# Antibody Fv interface with the Dr hemagglutinin structural subunit

This site on the Dr hemagglutinin structural subunit of Escherichia coli posed a mixed chemical problem. Its strands presented glycine, proline and isoleucine, while the neighboring loops carried polar and charged groups. An antibody Fv had to cover the nonpolar surface and still find partners for any polar atoms it cut off from water.

Target: GFTPSGTTGTTKLTVTEECQVRVGDLTVAKTRGQLTDAAPIGPVTVQALGCDARQVALKADTDNFEQGKFFLISDNNRDKLYVNIRPTDNSAWTTDNGVFYKNDVGSWGGIIGIYVDGQQTNTPPGNYTLTLTGGYWAK

Starting Fv: VH: QVQLVQSGAEVKKPGASVKVSCKASGYTSELIQIHWVRQAPGQGLEWMGYILIQVGFTKYNEKFKGKATMTSDTSASTAYMELSSLRSDDTAVYYCARKDDETHSLEYWGQGTTVTVSS VL: DIVMTQSPSTLSASVGDRVTITCKASQSVSKYLAWYQQKPGKAPKLLISDASSLQSGVPSRFSGSGSGTEFTLTISSLQPDDFATYFCQQNKDYPYTFGQGTKLEIK

None of these binders was made or assayed, and both their structures and their binding effects are predictions. H: and L: mark the binder's heavy and light chains, unprefixed residues belong to the target, and numbering is sequential along each chain. Each variant was built on and compared with the working design, the best one up to that point.

## The strand face and the T88–N90 loop

H:L52R+L:N91S vs. the working design: predicted to be far weaker. H:L52 had rested against P43 and I111, and the backbone of L:N91 had hydrogen-bonded to N90. The variant could not be placed reliably, so its contacts were unknown. A charged arginine plausibly suited the nonpolar patch poorly, but neither mutation was tried alone. Both were dropped.

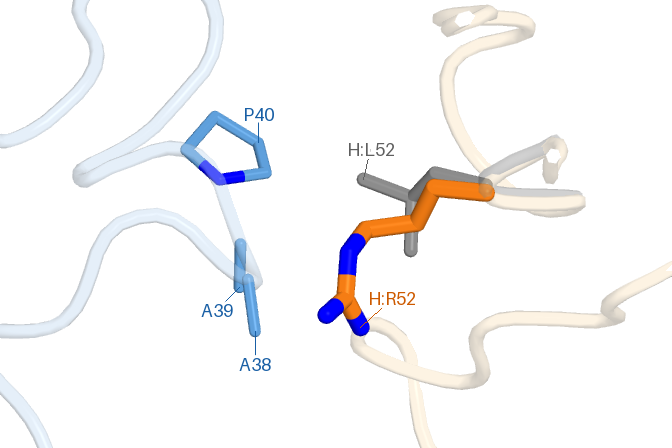
H:L52R near A38, A39 and P40, with the old binder overlaid on the new pose (old side chain gray, new orange, target residues blue). Throughout, dashed lines are the polar contacts of just the one model drawn; the discussion ignores those that don't recur across predictions.

With H:K99Q, predicted affinity improved, and the mutation was carried forward. Lysine and glutamine both hydrogen-bonded from CDR-H3 to the T88 backbone, so the neutral amide may have supplied that bond without the cost of burying a charge. Elsewhere, H:E30 gained packing with I41, H:L31 with P40 and H:V55 with T45, while H:H104 lost its bond to the T88 backbone.

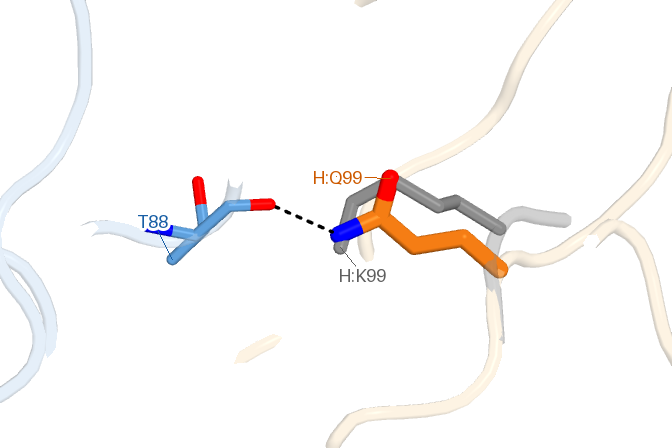
H:K99Q beside target T88.

As for H:L31M+L:Y32H, modelled binding improved slightly, and both mutations joined the working design. In CDR-H1, leucine had lain against P40, P43 and Y115. Methionine kept both prolines and exchanged Y115 for G42 and G113, perhaps because its flexible chain could follow the shallow glycine surface. In CDR-L1, histidine retained tyrosine's packing against N90 and added a hydrogen bond to it. Either mutation could have produced the gain.

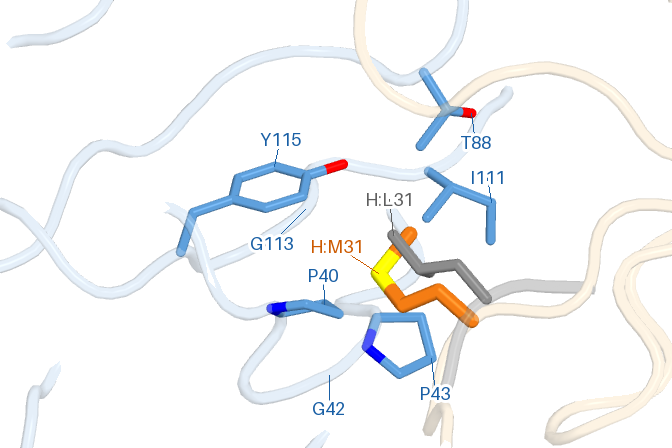
H:L31M among target residues including P40, G42, P43, G113 and Y115.

## Polar contacts at R86, G109 and T88

The H:E102D variant was predicted to bind about as well as the working design and was not kept. Glutamate in CDR-H3 had only grazed R86, whereas the shorter aspartate formed a salt bridge with it. H:M31 meanwhile lost P40. Charged groups must shed water to pair, which may have cancelled the benefit of the bridge.

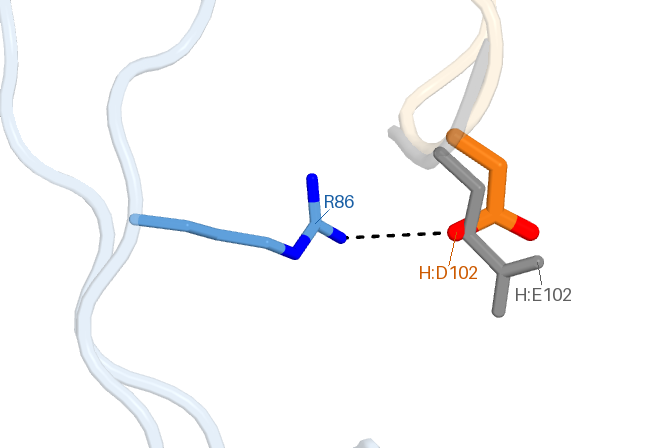
H:E102D beside target R86.

The modelled interaction of the H:K59S variant lost strength, so lysine stayed. It had reached from CDR-H2 to hydrogen-bond with the G109 backbone, while serine, probably too short to span the gap, made no lasting contact. H:M31 also lost P40 and H:V55 lost P43, although H:H104 regained its bond to the T88 backbone.

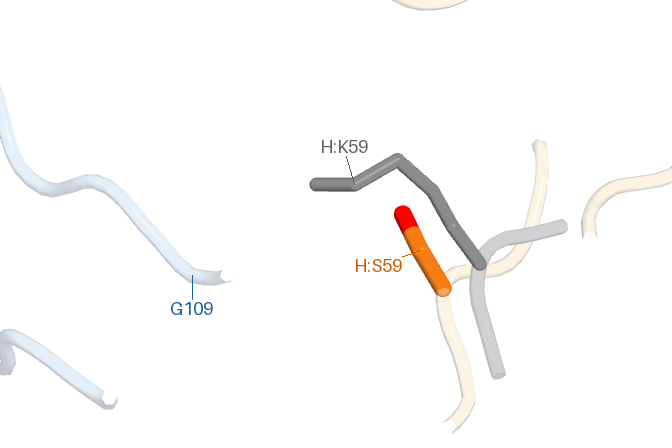
H:K59S with target G109.

H:Q33T vs. the working design: weaker in the prediction, and not retained. The CDR-H1 glutamine had hydrogen-bonded to T88. Threonine is also polar but is shorter and branched, and it found no consistent partner, which suggested that reach mattered. H:V55 lost P43 and T45, and H:F57 lost T45. New contacts from H:E30 to G42 and from H:H104 to the T88 backbone did not compensate.

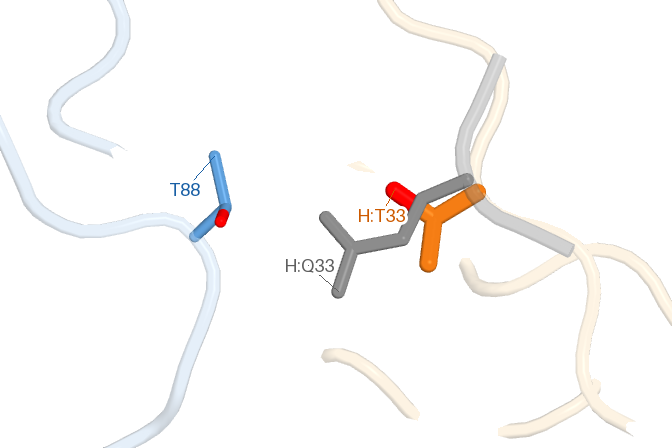
H:Q33T with target T88.

## The P40 edge and the G109–I111 strand

With H:S29N+H:D101E, computed affinity was roughly maintained, and the pair was set aside. In CDR-H1, asparagine settled against P40, which serine had only brushed. In CDR-H3, the backbone hydrogen bond from H:D101 to R86 gave way to glancing contacts with P40 and Y115. H:H104 gained a bond to the T88 backbone, while H:M31 lost P40 and G113. These changes may have offset one another, or each may have mattered little.

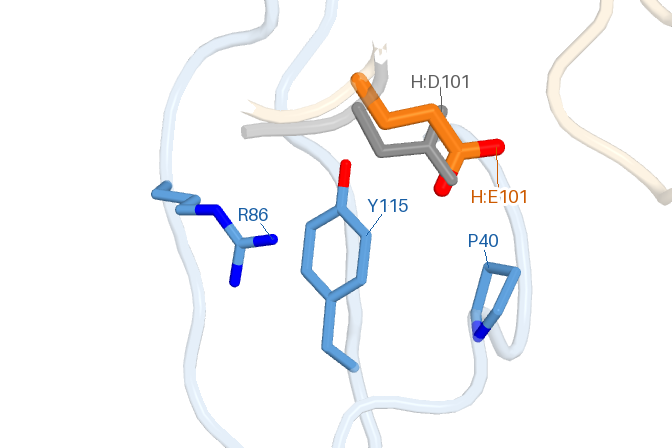
H:D101E with target P40, R86 and Y115.

In the case of H:L52F+H:F57Y, predicted binding was essentially unaffected, and neither CDR-H2 mutation was adopted. H:F52 kept leucine's contacts with P43 and I111 and also reached T88. H:Y57 still lay against T45, G110 and I111, but traded packing with G109 for hydrogen bonds to the G109 and G110 backbone. H:V55 lost P43 and T45, and H:M31 lost G113, so the larger side chains may have gained contact at the expense of other positions.

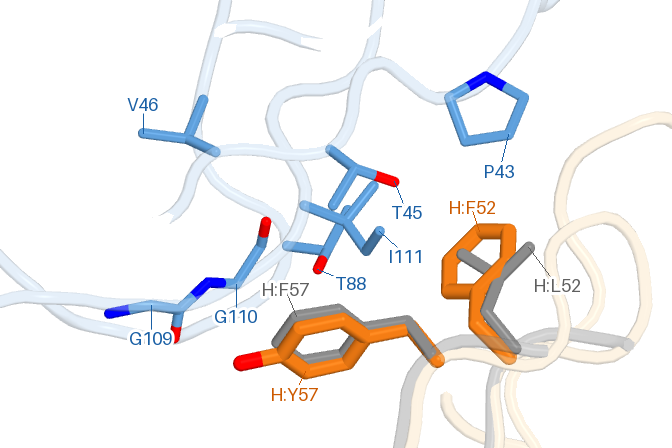
H:L52F+H:F57Y with target residues including P43, T45, T88 and G109–I111.

## Around D89 and N90

The L:Y96L variant was predicted to be a weaker binder than the working design and was discarded. This CDR-L3 tyrosine had made only marginal contact with D89, and leucine made no stable contact. However, nearby L:Y94 lost its hydrogen bond to D89, while H:M31 gained packing with T88. The ring of L:Y96 may therefore have served mainly to hold its neighbor in position.

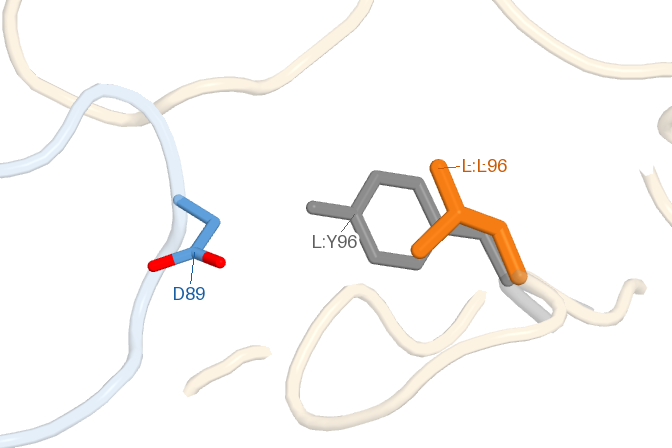
L:Y96L near target D89.

The computed interaction of the H:T103N variant kept about the same strength, and threonine remained. Both side chains merely skimmed N90 from CDR-H3. At R86, a salt bridge from H:E102 appeared as the backbone bond from H:D101 disappeared, and H:V55 lost P43. The position seemed peripheral enough to accept either small polar residue.

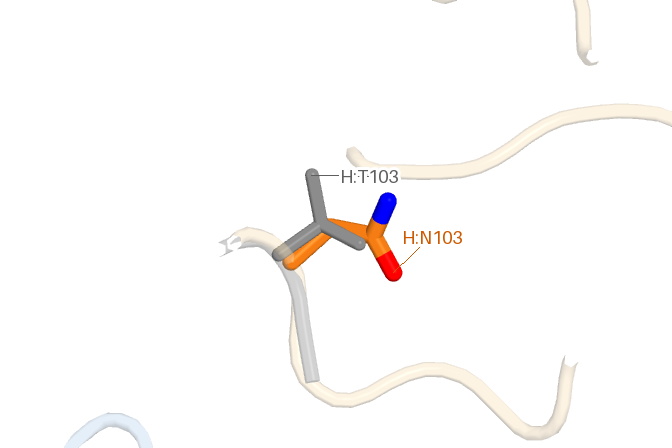
H:T103N, with no target residue close enough to be drawn.

## The surface around P43

H:Q54Y vs. the working design: slightly stronger in the model, and carried forward. Glutamine at this CDR-H2 position had no persistent contact with the target, whereas tyrosine lay against V28 and P43. Its broad ring probably helped by covering nonpolar surface that the flexible amide had left open.

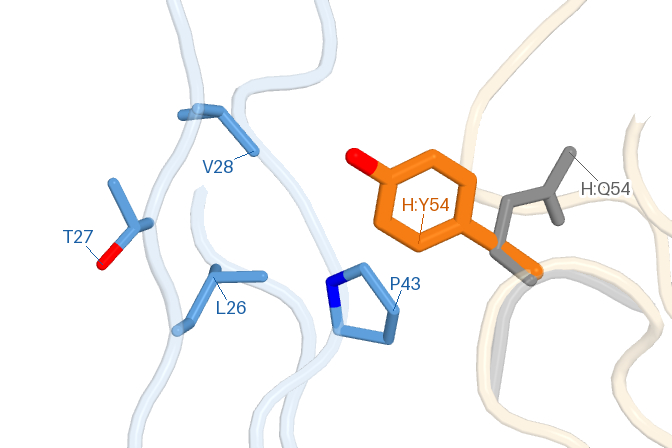
H:Q54Y with target L26, T27, V28 and P43.

After H:V55I, predicted affinity stayed about level, and valine was retained. Valine had touched both P43 and T45 from CDR-H2. Isoleucine kept only P43, and H:F57 lost its packing with G109. The extra carbon apparently found no useful space to fill.

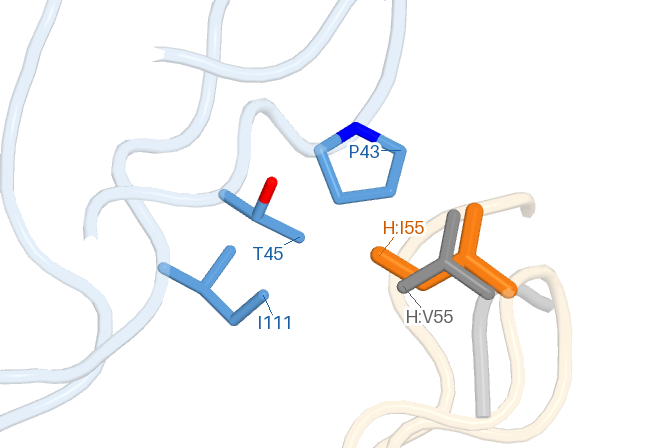
H:V55I with target P43, T45 and I111.

As for H:M31D+H:Q99L, predicted binding suffered greatly, and both mutations were rejected. Methionine had covered P40, G42, P43 and G113, and glutamine had hydrogen-bonded to the T88 backbone. No dependable bound structure emerged for the variant. Aspartate would bring charge to a nonpolar patch, and the leucine side chain cannot hydrogen-bond, so either or both could have been responsible.

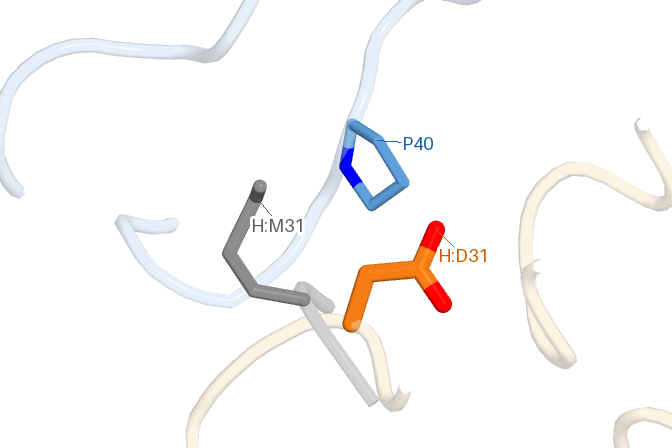
H:M31D near target P40, with the old binder overlaid on the new pose.

## Side chains facing G109 and N90

The H:F57Y variant was about equal to the working design in predicted binding and was not adopted. Tyrosine preserved the packing against T45, G109, G110 and I111, replaced packing against Q47 with a hydrogen bond, and bonded to the G109 and G110 backbone. H:M31 lost P40. The new bonds may only have repaid the cost of taking the hydroxyl out of water, consistent with the earlier result for H:L52F+H:F57Y.

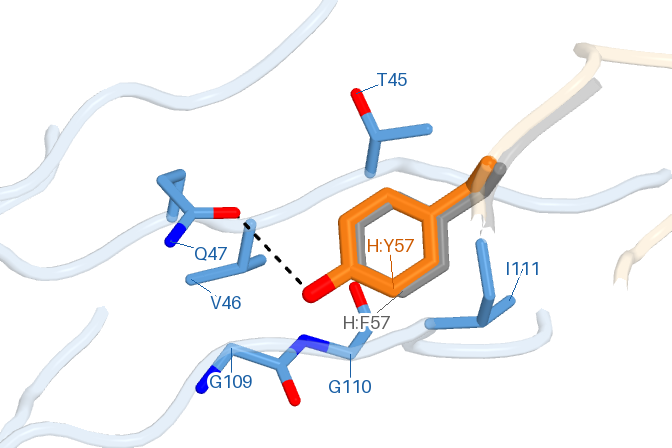
H:F57Y with target T45–Q47 and G109–I111.

The predicted interaction of the L:H32L variant lost a little strength, so histidine stayed in CDR-L1. Leucine still leaned against N90 but could not reproduce histidine's hydrogen bond to it. This suggested a modest benefit from giving the asparagine a polar partner here.

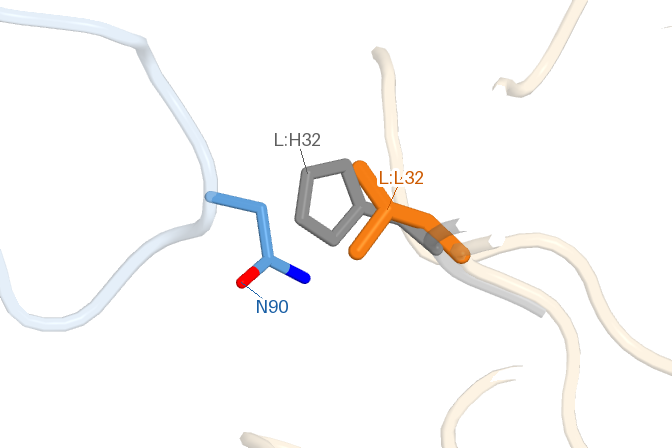
L:H32L beside target N90.

## The interface as a whole

The best design overall carried H:L31M+H:Q54Y+H:K99Q+L:Y32H. It was predicted to bind far more strongly than the starting Fv, and its interface was modelled with confidence.

Final Fv: VH: QVQLVQSGAEVKKPGASVKVSCKASGYTSEMIQIHWVRQAPGQGLEWMGYILIYVGFTKYNEKFKGKATMTSDTSASTAYMELSSLRSDDTAVYYCARQDDETHSLEYWGQGTTVTVSS VL: DIVMTQSPSTLSASVGDRVTITCKASQSVSKHLAWYQQKPGKAPKLLISDASSLQSGVPSRFSGSGSGTEFTLTISSLQPDDFATYFCQQNKDYPYTFGQGTKLEIK

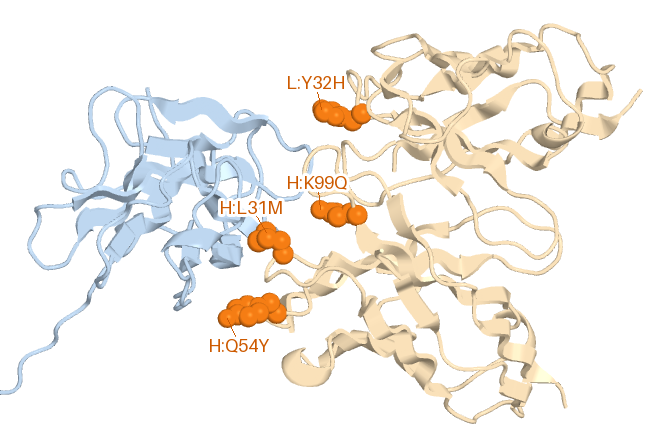
The whole final complex, with the target pale blue, the binder pale orange and side chains that differ from the start as orange spheres.

Over the surface around P43 and I111, the predictions favored hydrophobic or aromatic side chains: flexible H:M31, a tyrosine ring at H:Y54, and packing from H:L52, H:V55 and H:F57. Slightly larger replacements at those last three positions were tolerated without gain.

Toward the polar groups, they favored hydrogen-bonding side chains with enough reach: H:Q33 and neutral H:Q99 for T88, H:K59 for the G109 backbone, and L:H32 for N90. L:Y94 bonded to D89, apparently supported by aromatic L:Y96. H:H104 and L:N91 also engaged this loop, and H:E30 paired with K30, though their separate contributions were not examined.

The predictions argued against shortening H:Q33 or H:K59, against removing the ring of L:Y96 and, with evidence only from paired mutations, against placing charge at H:M31 or H:L52. An added salt bridge to R86 or extra hydrogen bonds to the G109–G110 backbone brought no predicted advantage.